The target is a demethylmenaquinone methyltransferase from Alphaproteobacteria, or possibly one domain of it. Its binding site is an exposed β-strand flanked by nonpolar patches, loops and an arginine-bearing helix.

Target sequence: MSEPDLYLLGRAGPEEERLKRQIANLAPDSDQQLERIAIRPGERVLDLGCGPGGVLHLLGKRVGATGSVLGIERDAHFVELARRFVASHALPQVDVREGDAYATGLPRGSFDGAHMRLVLVNVPEPERIVQEMVSLVKPGGWIASFEADFLAHICDPPLAAWDRLLAAYVSYSAARDIDLHIGRRTQRLFRAAGVEALSTDAVVHVYPSGHDRRPILRDFIANVRKGLVDEGFIGRAELEADLQALDRHLADPSVLVTSHLFFRVTGRIPGTRQAPEH

Starting minibinder, 72 residues: MTEEAQRRRLQIITAAAYEKIAELGAENEEITIVVDILNGDLDNPILEATATAVVDGRDVSLTLGDDDVDYS

Predicted complex (target, then binder):
């Protein structure tokens, strides 16, 4: 049986639906980042780890009919979903291919810009993906990333059940060499890879009662529930009690609930760098 | 400063921005808070937080800097 080897949250129906909602939920944040880059019509742009659609429509709109967007996604099912998403937006300049973000096989220095959103926070060895991404962009081209800090995900008043569930998820991720703090490291990773003119901001949302992202911690725990219990990160009875406490807390509209902290990094490849070795 | 200290400062300025925009009627709306690291230096950051929401169909916005916040 082939499983999604590197995706922490699985690929079952609930995770697929979560990712589809995420396309719309985070589109304003990504649109704001992309607007600041001033992508020109006619550019050739890469979206690394595009999932079932990600930001492909936002990139496609900006490069226009004379440009192109290539989405790279490892999971063949998500590639098919991304192609359908693109077709529904009538964006023939956007193509999606199955590929490995660690080693795409694409020509070095061939893109005017490259983007990734919520890739590094879900995989081990993020510096390898950063190196691949940077190597694909032309001298003078742009890079952009959008990555999370899961430990900045809070509620107020505090809830011990929230803290236990989040800690279990952090430990589960760490056992897989996945850094849920990666967002704050991305500027440093890009600087180490030679990217210049780096700019960073952070975005956080406060989710009111009824917002479909307010229960995101619960959704993550649900997706990895079996692994959390089987691998001993939290006991089954404690997990169920903590989820009930979480649900009660989330139902109270006076409780402040935030998103993850999203770090948005942009930069430029030096205009005079040596051609990358290939 | 440590990554924990950086996170704490971001959380504090975020909470301050939330409290201020909630006073403008946004407490039942989605609030978006963008924190700029104006000097690009996470080790010694100069922070500015802009909170926005849509209240009764109208954009509401405010900005706080480091001088508006007590990080201690």

All structures and binding effects here come from computation, not measurement. Binder I31, I33 and V35 form backbone hydrogen bonds with target V206, V204 and A202, while the binder's first helix lies alongside. Each mutant is compared with the parent sequence, the best design up to that point, and every change is in the binder.

## Mutant 1: I31Q/T32L

On the binder's strand, I31 pairs with and rests against target V206, and T32 hydrogen-bonds to target H205. Does I31Q/T32L make a better binder?

Result: No, a far worse one is predicted. Q31 keeps both contacts, while L32 touches target V203 and H205 without the hydrogen bond. Losing that bond, or placing a polar amide against valine, could be responsible.

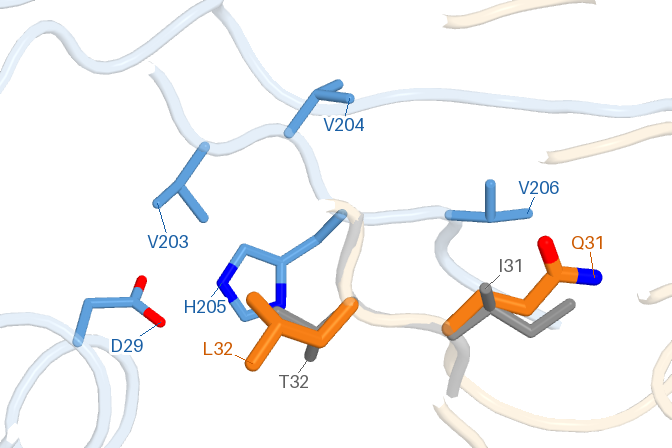
I31Q/T32L near target V203, H205 and V206, with old side chains gray, new ones orange and target residues blue. Only one of the repeated predictions is pictured each time, with dashes for its possible hydrogen bonds; the text goes by what most predictions agree on, which may be fewer bonds.

## Mutant 2: E3R/E30I

Binder helix residue E3 touches target R184 and forms a salt bridge with R188. Binder loop residue E30 hydrogen-bonds to target H205 and H211. Does E3R/E30I reduce affinity?

Result: Yes, predicted affinity falls sharply. R3 finds a salt bridge with target D179 but sits near the positive R184 and R185. I30 only rests against target H211. Charge repulsion and lost hydrogen bonds may both contribute.

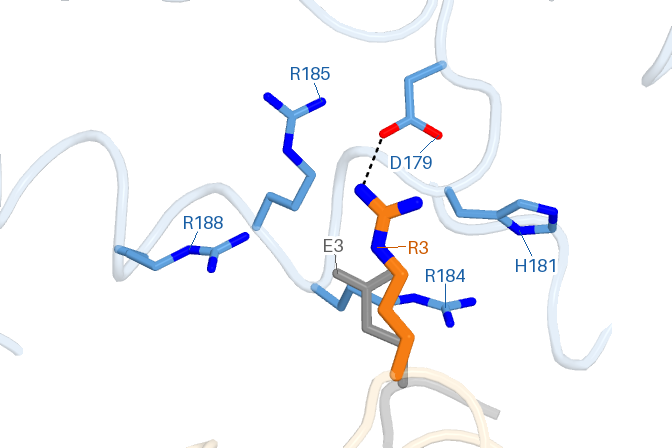
E3R among target D179, R184, R185 and R188.

## Mutant 3: E3Q

This change neutralizes binder E3, the salt-bridge partner of target R188. Is the E3Q mutant worse at binding than the parent sequence?

Result: No, they are predicted to be comparable. Q3 still touches target R184, and the lost salt bridge appears dispensable.

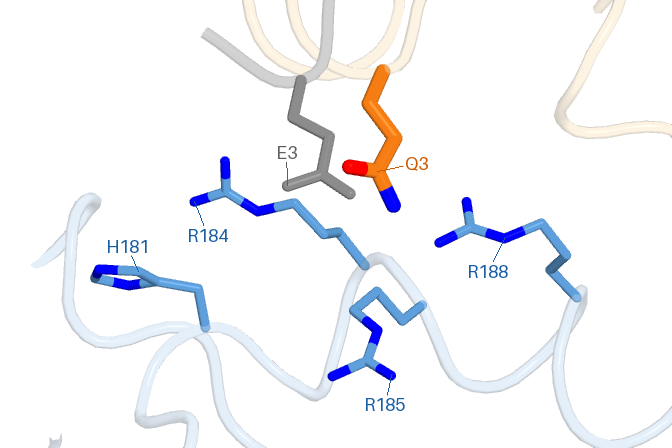
E3Q beside target R184 and R188.

## Mutant 4: T32Y/G40D

Binder T32 hydrogen-bonds to target H205, and the backbone of binder loop residue G40 to target Q187. Does T32Y/G40D make a better binder?

Result: No, the prediction is a worse one. Y32 trades its hydrogen bond for others to target D29, Q32 and R264. D40 leaves target Q187 for S199 and the T200 backbone. The new bonds may not repay the cost of burying polar groups or losing glycine's flexibility.

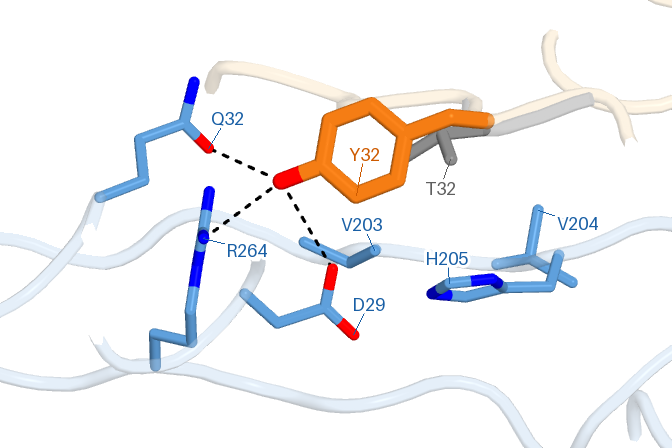
T32Y with target D29, Q32, H205 and R264.

## Mutant 5: Q11I/I33K

Binder helix residue Q11 grazes target L151 and I154, while I33 meets target V204 through both backbone and side chain. Does Q11I/I33K reduce affinity?

Result: Yes, predicted affinity drops greatly, and the binder cannot be placed reliably on the target. A charge in the nonpolar strand interface is a plausible cause, though neither change is tested alone.

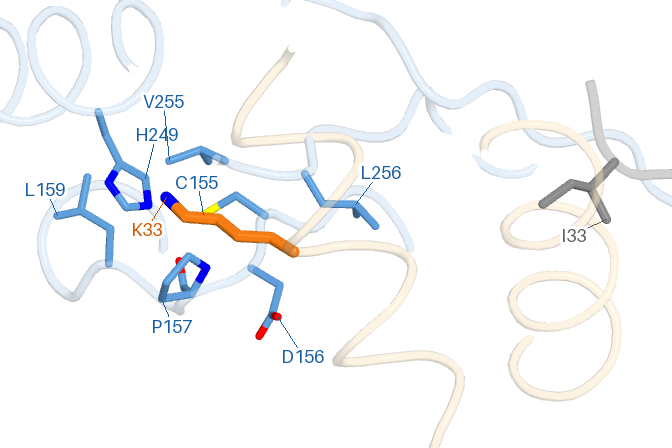
I33K, overlaid on the parent sequence's pose, near target D156, P157 and L256.

## Mutant 6: E30W

Binder E30 lies against target Y207 and hydrogen-bonds to H205 and H211. Is the E30W mutant worse at binding than the parent sequence?

Result: Yes, it is predicted to be worse. W30 touches target H211 but makes neither hydrogen bond, suggesting that bulk cannot replace a polar partner for these histidines.

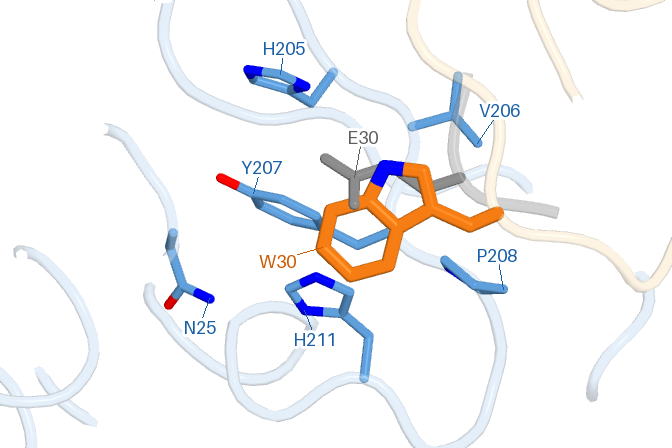
E30W beside target H205, Y207 and H211.

## Mutant 7: T14L/I33V

Binder helix residue T14 scarcely reaches target V204, against which binder I33 sits. Does T14L/I33V make a better binder?

Result: No, predicted binding is about the same. L14 now rests on target V204, while V33 keeps only its backbone bond. A packing gain and a packing loss may cancel.

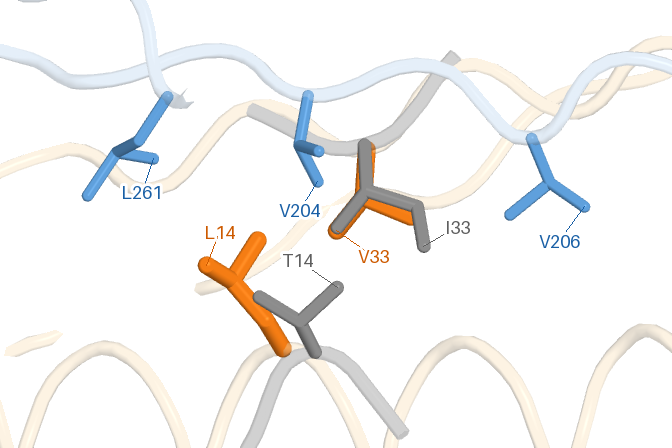
T14L/I33V around target V204, V206 and L261.

## Mutant 8: E4Y/T14L

In the binder's helix, E4 has no lasting target contact and T14 only brushes target V204. Does E4Y/T14L reduce affinity?

Result: No, it raises predicted affinity, and this mutant becomes the parent sequence. L14 meets target V204, binder L42 gains contact with target T200, and Y4 finds no steady partner. Added nonpolar packing with I33 retained is a likely reason, although Y4 may contribute.

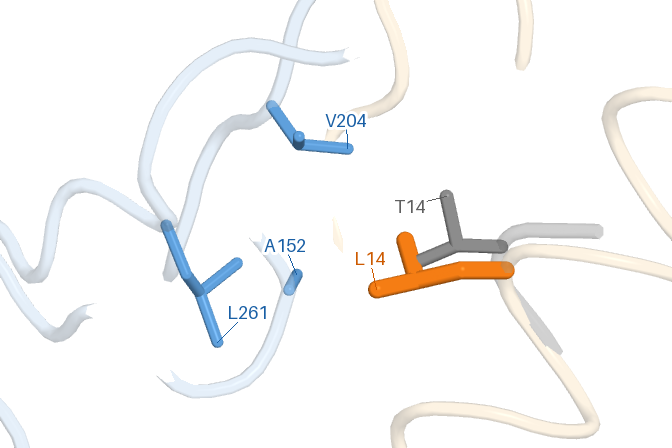
T14L near target A152, V204 and L261.

## Mutant 9: R9I

Binder R9, also in the helix, makes no consistent contact with the target. Is the R9I mutant worse at binding than the parent sequence?

Result: No, it is predicted to be far better, and R9I is carried forward. I9 settles against target L151. Binder M1 and Q6 engage target R184, while binder R7 no longer touches target L151 or lies near R184. Both the nonpolar match and reduced charge repulsion probably help.

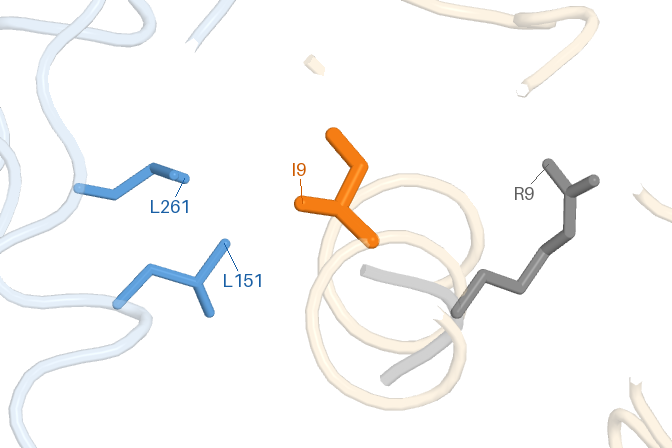
R9I near target L151 and L261, with the earlier binder overlaid on the new pose.

## Mutant 10: N28V/T32Y

Binder loop residue N28 skims target P208, and T32 hydrogen-bonds to target H205. Does N28V/T32Y make a better binder?

Result: No, modelled binding is essentially unchanged. V28 remains peripheral, and Y32 lies on target V203 and H205 without the hydrogen bond. That bond seems replaceable, which casts some suspicion on I31Q and G40D in the earlier pairs.

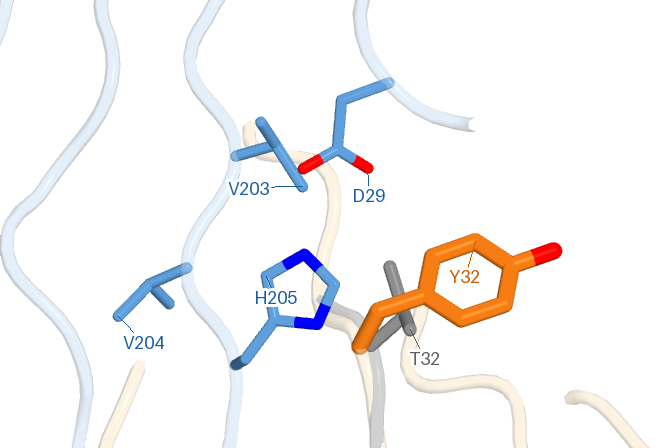
T32Y beside target V203 and H205.

## Mutant 11: V35K/D43Y

Binder V35 pairs its backbone with target A202, and binder loop residue D43 forms a salt bridge with target R188. Does V35K/D43Y reduce affinity?

Result: Yes, a large reduction is predicted, with no trustworthy bound arrangement. Lysine may disturb the strand pairing, and tyrosine cannot form the salt bridge, but their effects cannot be separated.

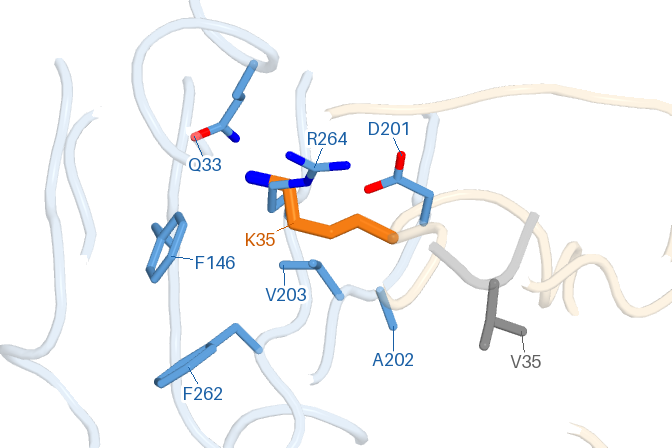
V35K, overlaid on the parent sequence's pose, near target D201, A202 and V203.

## Mutant 12: L14Y

In the current parent sequence, helix residue L14 leans on target I154. Is the L14Y mutant worse at binding?

Result: No, the two are comparable in the prediction. Y14 exchanges that contact for a hydrogen bond to target D156, apparently an even trade. L14 stays.

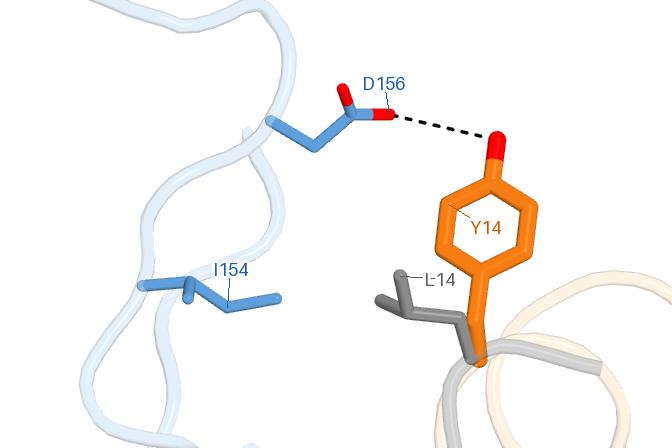
L14Y with target I154 and D156.

## Mutant 13: N28I/I33V

Binder N28 lightly touches target P208, and I33 pairs with and presses against target V204. Does N28I/I33V make a better binder?

Result: No, it is expected to bind about equally well. I28 reaches target S254 and L256, and V33 keeps both contacts with target V204. The extra loop packing seems to add little.

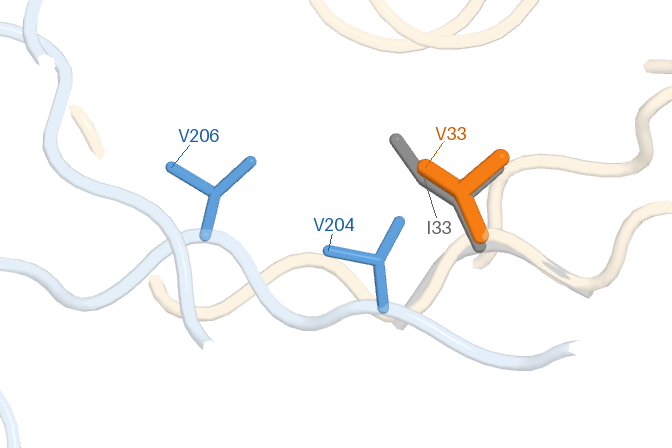
I33V beside target V204 and V206.

## Mutant 14: E19R/K20L

Binder helix residues E19 and K20 have no steady partners on the target. Does E19R/K20L reduce affinity?

Result: No, it raises predicted affinity, and both changes join the parent sequence. Neither new side chain makes a lasting target contact. Elsewhere, target Q187 gains a hydrogen bond to the binder's G40 backbone and loses contact with binder L42. These contacts do not clearly explain the gain.

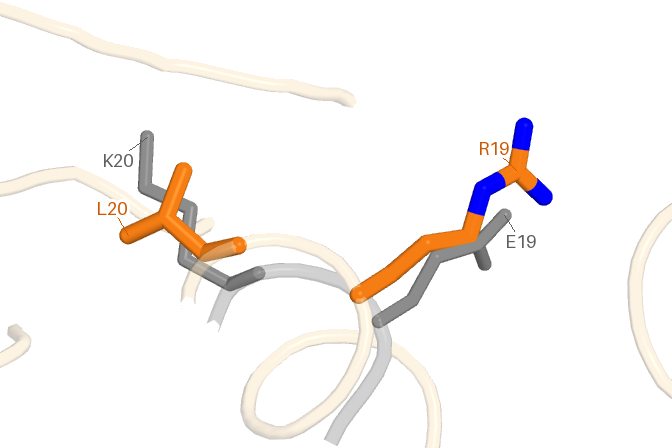
E19R/K20L, with no target residue near enough to be drawn.

## Mutant 15: N28R

Binder loop residue N28 makes only glancing contact with target P208. Is the N28R mutant worse at binding than the parent sequence?

Result: No, computed binding is comparable. R28 also just grazes target P208, so its charge probably has little to act on.

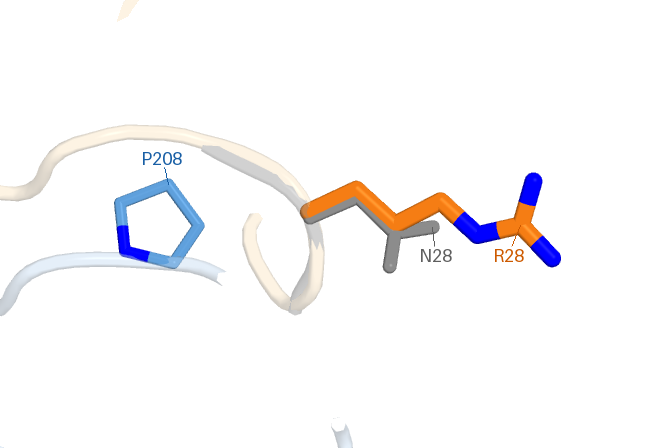
N28R near target P208.

## Mutant 16: E30H/I33L

Binder E30 hydrogen-bonds to target H205 and H211, and I33 sits against target V204. Does E30H/I33L make a better binder?

Result: No, predicted binding is much the same. H30 keeps the hydrogen bond to target H205 and touches Y207, P208 and H211, while L33 preserves the strand contacts. Retaining that bond may be what distinguishes histidine from isoleucine and tryptophan at position 30.

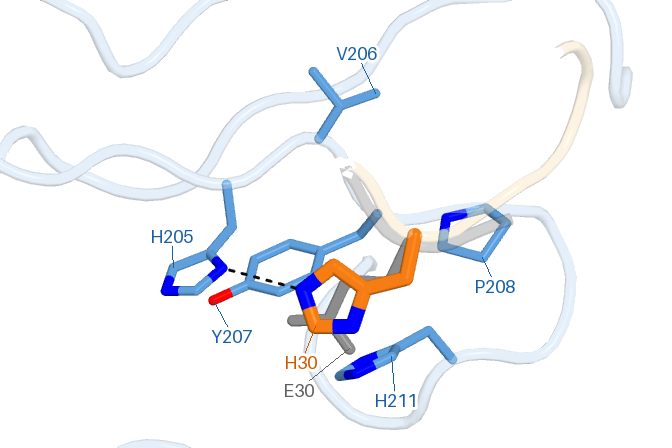
E30H among target H205, Y207, P208 and H211.

## The resulting design

The best design is mutant 14, which carries E4Y/R9I/T14L/E19R/K20L. It is predicted to bind far better than the starting design, with a confidently modelled interface.

Final sequence: MTEYAQRRILQIILAAAYRLIAELGAENEEITIVVDILNGDLDNPILEATATAVVDGRDVSLTLGDDDVDYS

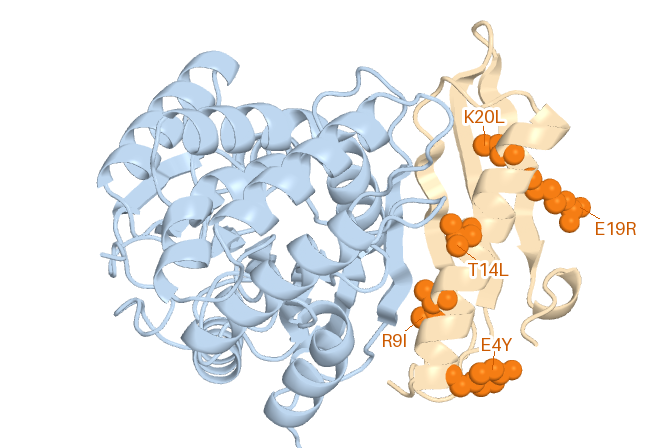
The whole final complex, with the target pale blue, the binder pale orange and side chains that differ from the start as orange spheres.

## What this target wants

The predictions favor a binder strand whose positions 31, 33 and 35 pair with target V206, V204 and A202 and carry nonpolar side chains. Isoleucine, valine and leucine all appear acceptable at 33. On the binder's helix, they favor nonpolar residues at 9, 10, 13 and 14, covering target L151, A152, I154 and V204. Isoleucine at 9 has the clearest support, and 14 also accepts tyrosine.

Around this core, binder position 30 appears to need a hydrogen-bond partner for target H205, such as glutamate or histidine. Binder Q6, Y18 and the G40 backbone add modelled hydrogen bonds to target R184, D156 and Q187, respectively. Binder position 28 tolerates varied side chains, and 32 can take threonine or tyrosine.

The predictions argue against tryptophan at binder position 30. Less certainly, because these changes come in pairs, they also disfavor lysine at 33 or 35, glutamine at 31, aspartate at 40, and a positive charge facing target R184 and R185.